Q: The target is the probable transcription termination protein NusA from Candidatus Thermoplasmatota.

Target sequence: MADIRFNEETLRYVSLFQRVTRSTVKDCLDTPEGIIFVVSQGEGGKAIGRGGKNVSRLKDTLNKDVHVIEYSPIPEQFLRNIFRSYKIKSVEIEKMEKGMHATVSVDAVQKGMAIGRDARNLRIAQELMSRHHKIDSVSIA

Starting nanobody, numbered sequentially: QVQLVESGGALVQPGGSLRLSCAASGFTLSYYLSRWYRQAPGKEREWVAGMFALKDSASYEDSVKGRFTISRDDARNTVYLQMNSLKPEDTAVYYCNVRLSRQYWGQGTQVTVSS

In silico complex, binder last:
Amino acid sequence: MADIRFNEETLRYVSLFQRVTRSTVKDCLDTPEGIIFVVSQGEGGKAIGRGGKNVSRLKDTLNKDVHVIEYSPIPEQFLRNIFRSYKIKSVEIEKMEKGMHATVSVDAVQKGMAIGRDARNLRIAQELMSRHHKIDSVSIA
Amino acid sequence: QVQLVESGGALVQPGGSLRLSCAASGFTLSYYLSRWYRQAPGKEREWVAGMFALKDSASYEDSVKGRFTISRDDARNTVYLQMNSLKPEDTAVYYCNVRLSRQYWGQGTQVTVSS
């Protein structure tokens, strides 16, 4: 079970996010492409706000892109939430001889974008799945 | 087209070393789980070693730990199996395996360890 701890700067982001959105943050990753907030199950819509108003307000206040991911205690569903912007064909989680691996199959034309430049989106997904679900690796197929 | 091509199999004496290569084309190898399997005559194919996507960490079947090393060269889109202290029981056809939407296998390369 991963122990999620926030540094001083991340605590500031989380505090502001929770005040603006009235949503509970389970995790926060500060990346070069923006700040990722993982919110409690069921709070994704509230966190984003009507027409994305909360995300827009946070983006302006923090001068960084803001991304919201809804937590799920079900690993397959959490992966679907991470990749919700893409057409997901399937999510398969397999026990290998050593460790757990997840394969997220997406529409072929979206595969490159889902992986991201230098695999940045895939690396983020792997980090989140390791922190929250003990999944050792993730692949986009 | 997804392709995996193994090479490096040979006849070697006990205690010798070999390095197997699996050159991948049609996809970026490091984004996927890479594995080596082997199959001796009359036996089931067995897992030997694996390397998770985007990680340098590797795992090994118990009988090869400390003797075999899996590695990946991202620039060459190739995964390797360095086999040291080879034993007659390592004699097998060695297969490279990668999971995309389905499993892909190379043609195999024969390793024979014989006194």
């Amino acid at each position: 079970m991963a122990d999620i701890r926030f540094n001083e700067e991340t605590l500031r982001y989380v505090s502001l996010f929770q005040r603006v959105t009235r949503s509970t943050v389970k995790d926060c990753l500060d990346t070069p492409e923006g700040i990722i907030f993982v919110v409690s199950q069921g709070e994704g819509g509230k966190a984003i706000g009507r027409g994305g108003k909360n995300v827009s307000r946070l983006k302006d206040t923090l001068n960084k892109d803001v991304h919201v991911i809804e937590y799920s205690p079900i690993p397959e569903q959490f992966l679907r939430n991470i990749f919700r912007s893409y057409k997901i064909k399937s999510v398969e989680i397999e026990k290998m001889e050593k460790g757990m691996h997840a394969t997220v199959s997406v529409d072929a034309v979206q595969k490159g974008m889902a992986i991201g430049r230098d695999a940045r989106n895939l690396r983020i997904a792997q980090e989140l799945m390791s922190r929250h679900h003990k999944i050792d690796s993730v692949s986009i197929a | 087209q997804v392709q995996l091509v193994e090479s490096g199999g040979a006849l070697v004496q006990p205690g010798g070393s070999l390095r197997l290569s699996c050159a991948a084309s049609g996809f970026t190898l490091s984004y996927y789980l890479s594995r080596w399997y082997r199959q001796a005559p009359g036996k089931e194919r067995e897992w030997v070693a694996g390397m998770f996507a985007l990680k340098d960490s590797a795992s090994y079947e118990d009988s090869v730990k400390g003797r075999f090393t899996i590695s990946r060269d991202d620039a060459r889109n190739t995964v390797y199996l360095q086999m040291n202290s080879l034993k007659p029981e390592d004699t097998a056809v060695y297969y490279c395996n990668v999971r995309l939407s389905r499993q892909y296998w190379g043609q195999g390369t024969q390793v024979t360890v014989s006194s």

A: All structures and binding outcomes here come from computation, not from measurement.

Q: What does the first step do, with the binder replacements R35→F in CDR1 and R99→K in CDR3?

A: The pair is predicted to diminish binding sharply. In the starting design, R35 only grazes the target's M96, while R99 forms salt bridges with the target's E92 and E94. The variant has no reliable modelled placement, and this step cannot separate the two replacements. The starting design stays.

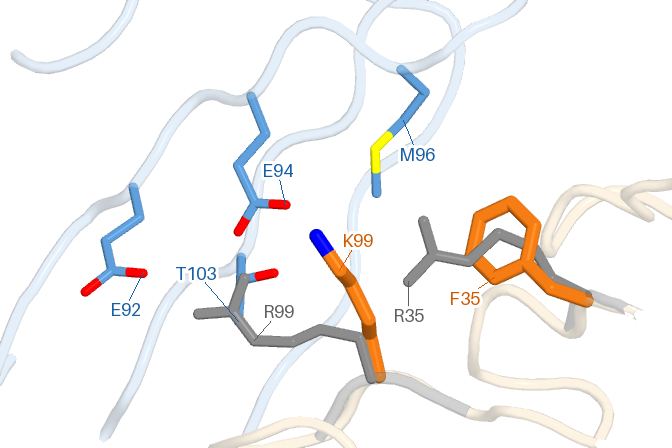
R35→F and R99→K are overlaid on the earlier pose near target E92, E94, M96 and T103, with old side chains gray, new ones orange and target residues blue. In every panel, a dashed line is a polar contact in that particular model; the text goes by what most predictions agree on, which may be fewer bonds.

Q: And R99→K alone?

A: That is predicted to boost binding, making it the best design so far. Lysine keeps the positive charge and the salt bridges to the target's E92 and E94, so the contacts do not explain its advantage. The result does suggest that R35→F caused the previous loss.

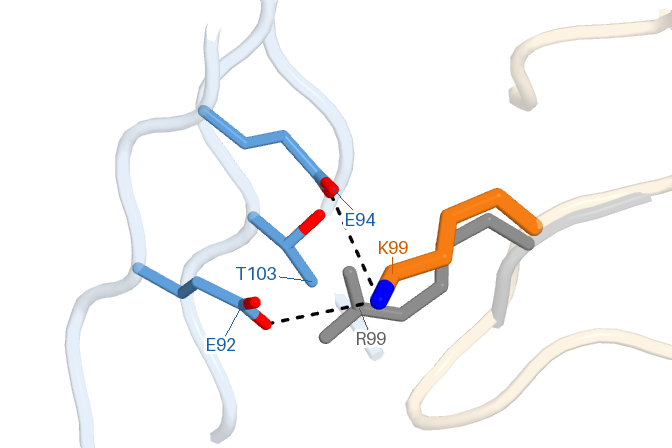
R99→K is shown with target E92, E94 and T103.

Q: With K99 carried forward, what about L54→Y in CDR2?

A: It is predicted to diminish binding greatly. L54 rests against the target's A119, L122 and R123, where a leucine can meet small or greasy side chains and the carbon stem of an arginine. Tyrosine may be too bulky there, though the model cannot place the variant with confidence. L54 stays.

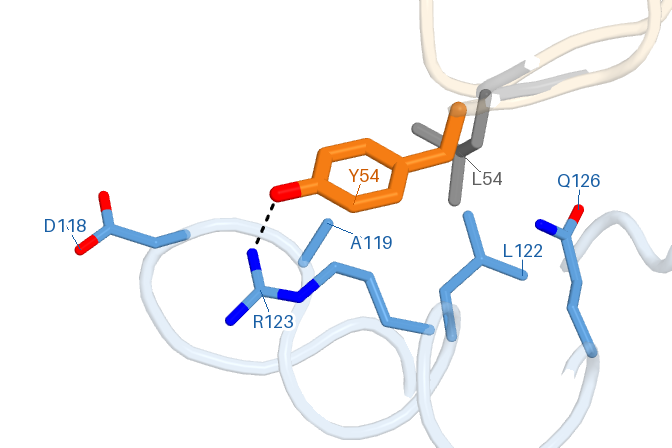
L54→Y is shown with target D118, A119, L122, R123 and Q126.

Q: How does L54→T fare together with K99→N?

A: Predicted binding falls steeply, and both are dropped. Threonine offers less nonpolar surface to the target's A119, L122 and R123, and neutral asparagine cannot form salt bridges with its E92 and E94. Either could matter, and no dependable pose emerges to distinguish them.

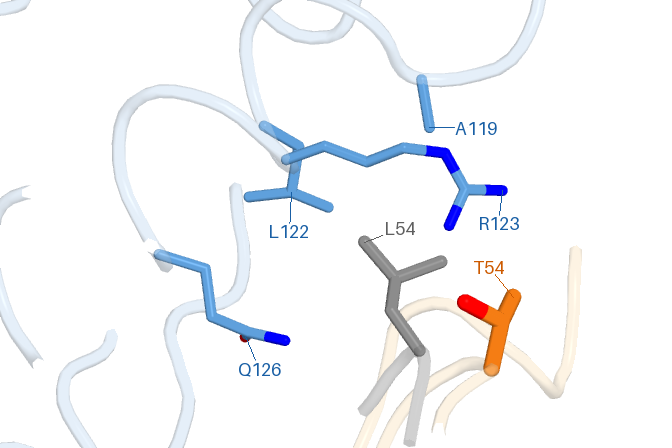
L54→T is overlaid on the earlier pose beside target A119, L122, R123 and Q126.

Q: What happens with L33→I in CDR1 and S59→A in CDR2?

A: Together they are predicted to diminish binding, so neither is kept. I33 still touches the target's M96 and H101, and A59 still touches its K98. The binder's R35 even gains contact with target M96, and L54 with target Q126. These contacts leave the decline unexplained.

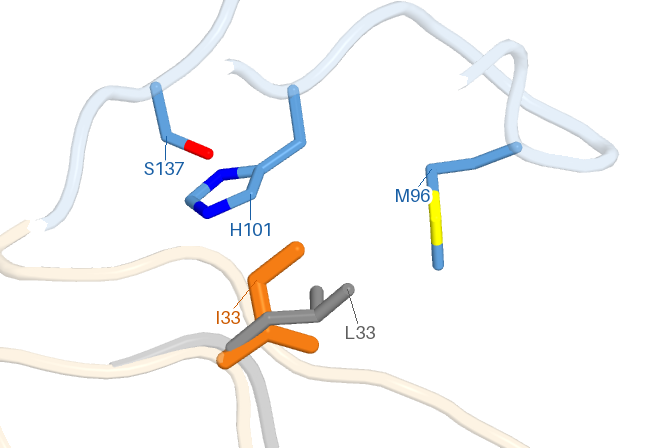
L33→I is shown with target M96, H101 and S137.

Q: Suppose L33→I is paired with Y32→V, also in CDR1?

A: A large loss of binding is predicted, and the pair is discarded. Y32 hydrogen-bonds to the target's K111 and the backbone of I140, and lies against its S139. Valine has neither that reach nor a hydroxyl, which plausibly matters. But L33 changes too, and the variant's position on the target is uncertain.

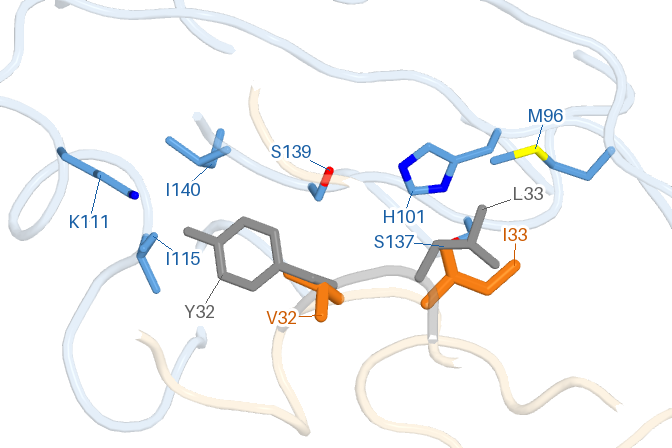
Y32→V and L33→I are shown with target M96, H101, K111, I115, S137, S139 and I140.

Q: Next come Y31→L in CDR1 and F52→P in CDR2. What is the result?

A: This step is predicted to boost binding, and both join K99 in the best design so far. Y31 touches the target's I115, A119 and L122, with a backbone hydrogen bond to S139, whereas L31 keeps only I115. F52 meets the target's D136 and S137, and P52 only S137. Lost contacts do not account for a gain. Smaller side chains may let the loops settle better, or proline may stiffen CDR2, but neither replacement can be credited alone.

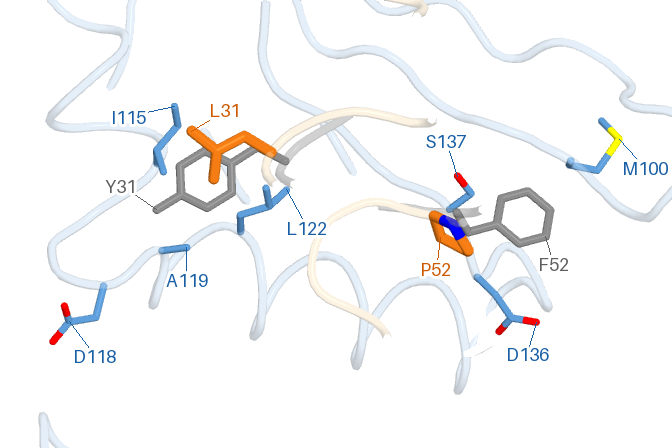
Y31→L and F52→P are shown with target M100, I115, D118, A119, L122, D136 and S137.

Q: What do A53→P in CDR2 and Q103→N in CDR3 do on top of that?

A: They are predicted to boost binding further, and both enter the best design so far. P53 retains alanine's backbone hydrogen bond to the target's Q126, and its ring adds contact with the target's H101 and S137. Binder position 103 has no lasting contact before or after. Proline is therefore the likelier contributor, although the step does not isolate it.

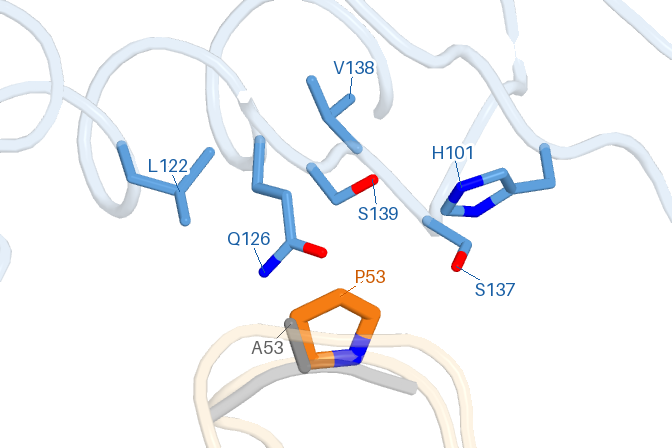
A53→P is shown with target H101, L122, Q126, S137, V138 and S139.

Q: How about L31→M with K99→L?

A: The combination is predicted to diminish binding severely and is set aside. M31 reaches the target's A119 as well as I115. L99, however, gives up the salt bridges to the target's E92 and E94, and merely brushes its E94, H101 and T103. A greasy side chain facing acidic partners is the more probable cause.

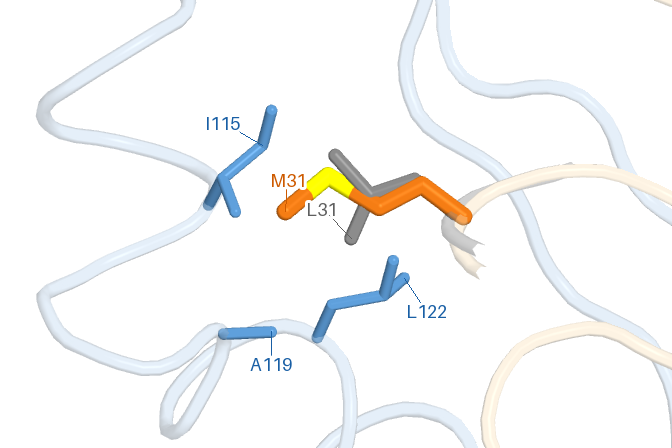
L31→M is shown with target I115, A119 and L122.

Q: And P52→Y with K99→H?

A: Binding is predicted to weaken, so P52 and K99 remain. Y52 extends from the target's S137 to its M96 and D136, and the binder's R35 gains a salt bridge to target E97, but P53 loses contact with target H101. H99 replaces the salt bridges with hydrogen bonds to the target's E94 and T103. Histidine is mostly uncharged, so it may be only a partial substitute for lysine.

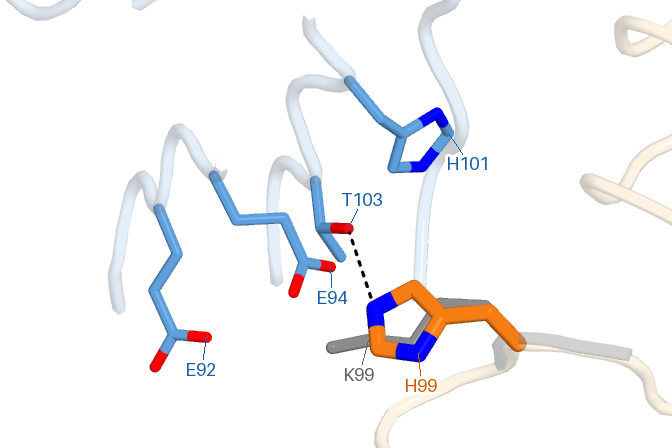
K99→H is shown with target E92, E94, H101 and T103.

Q: What if L31→Y and P52→F restore the starting residues at those positions?

A: That is predicted to diminish binding markedly, and L31 and P52 are retained. Y31 regains the target's A119 and F52 its D136, while the binder's R35 pairs with target E97. Elsewhere, the binder's K55 loses contact with target Q126, and target K98 loses both a hydrogen bond from the binder's Y60 backbone and a salt bridge from its D62. The rings may shift how the whole nanobody sits, at the expense of framework contacts.

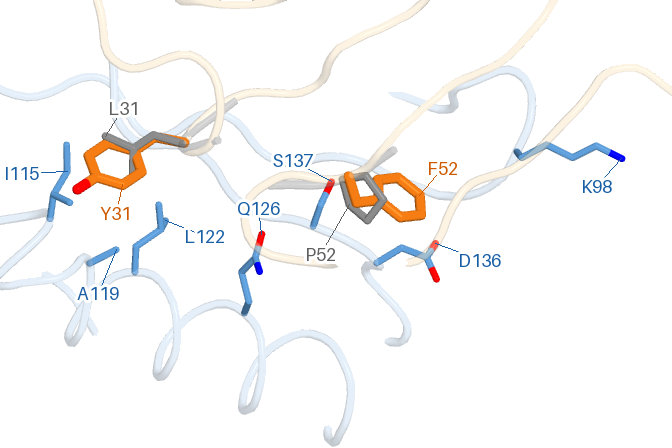
L31→Y and P52→F are shown with target K98, I115, A119, L122, Q126, D136 and S137.

Q: What does P53→T do by itself?

A: The model predicts a large drop in binding, so P53 stays. Threonine keeps the backbone hydrogen bond to the target's Q126, adds hydrogen bonds involving its Q126, S137 and V138, and touches V138 and S139. It loses proline's snug contact with the target's H101 and S137. That fit, or proline's rigidity, seems to be worth more than the added polar bonds, which must compete with water.

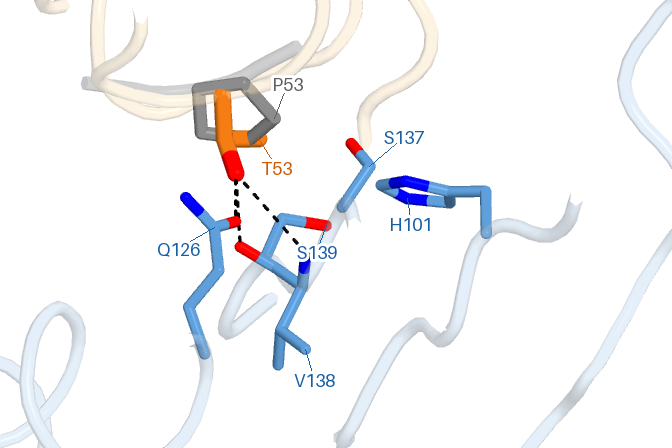
P53→T is shown with target H101, Q126, S137, V138 and S139.

Q: Where do Y32→I and L54→I lead?

A: They are predicted to diminish binding heavily, and neither is adopted. Isoleucine cannot make Y32's side-chain hydrogen bonds with the target's K111 and I140. At binder position 54 it keeps leucine's size but branches closer to the backbone, which may fit the target's A119, L122 and R123 less well. Without a trustworthy pose, both explanations are tentative.

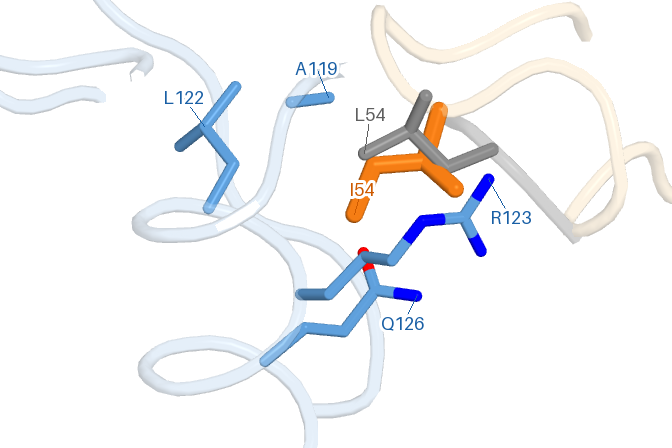
L54→I is shown with target A119, L122, R123 and Q126.

Q: What about L33→F with K99→E?

A: Much weaker binding is predicted, and both are rejected. Glutamate would put a negative charge beside the target's E92 and E94, turning attraction into repulsion. Phenylalanine might also crowd the target's M96 and H101, where L33 sits. The model finds no convincing arrangement to confirm either effect.

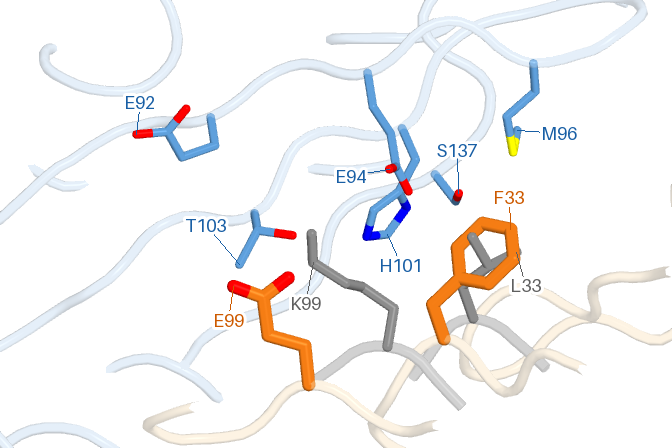
L33→F and K99→E are shown with target E92, E94, M96, H101, T103 and S137.

Q: And P52→L with L100→M in CDR3?

A: This pair is predicted to diminish binding and is not kept. L52 touches the target's M96 as well as S137. M100, like leucine, only skims the target's T103 and A141, and now its K111 too. The binder's L31 gains a backbone hydrogen bond to target S139, while K55 loses contact with target Q126. Removing proline may loosen CDR2, but the mixed contacts give no clear cause.

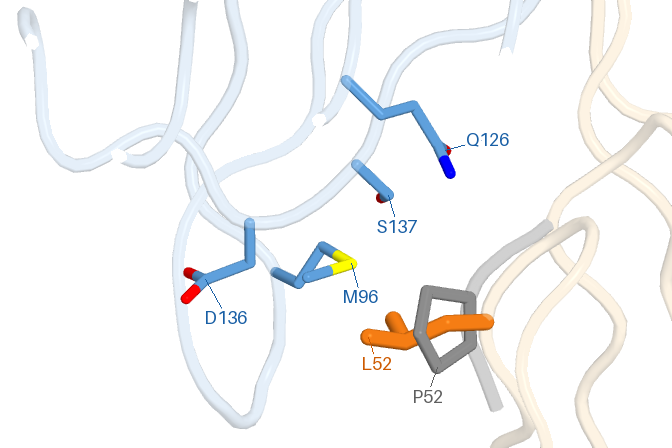
P52→L is shown with target M96, Q126, D136 and S137.

Q: Which design is best overall?

A: It is the one carrying Y31→L, F52→P, A53→P, R99→K and Q103→N. It is predicted to bind far better than the start, and its interface is modelled with confidence.

Final sequence: QVQLVESGGALVQPGGSLRLSCAASGFTLSLYLSRWYRQAPGKEREWVAGMPPLKDSASYEDSVKGRFTISRDDARNTVYLQMNSLKPEDTAVYYCNVKLSRNYWGQGTQVTVSS

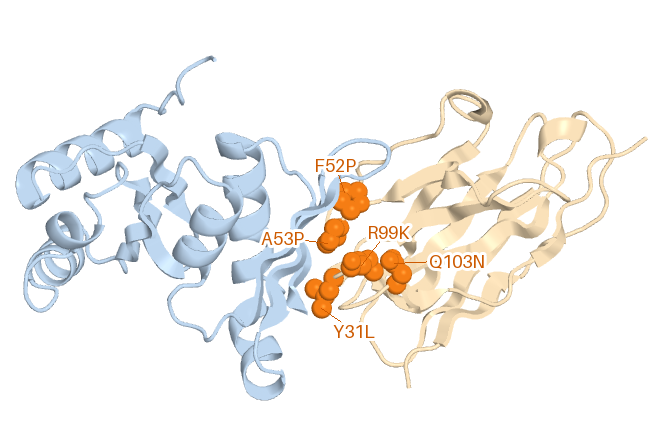
The final complex is shown with the target pale blue, the binder pale orange and the side chains that differ from the start as orange spheres.

Q: What does this target want from a binder?

A: The predictions favor a positive charge at binder position 99, lysine over arginine, facing the target's E92 and E94. They favor tyrosine at 32 for hydrogen bonds to the target's K111 and I140, leucine at 33 against its M96 and H101, and leucine at 54 against its A119, L122 and R123. Compact residues suit the neighboring binder positions: L31 by target I115, P52 by target S137, and P53 by target H101 and Q126. The binder's K55 hydrogen-bonds to the backbone of target D136, and its framework residues Y37, W47, Y60 and D62 hold the target's E97 and K98, though none of these is varied.

The predictions disfavor tyrosine at binder position 54, threonine at 53, aromatic rings at 31 and 52 together, and probably phenylalanine at 35. Losing the charge at 99 or replacing Y32 or L33 also looks costly, although that evidence comes from paired replacements. Extra contacts alone are a poor guide here, and the modelled interface appears to reward matched charge and close fit.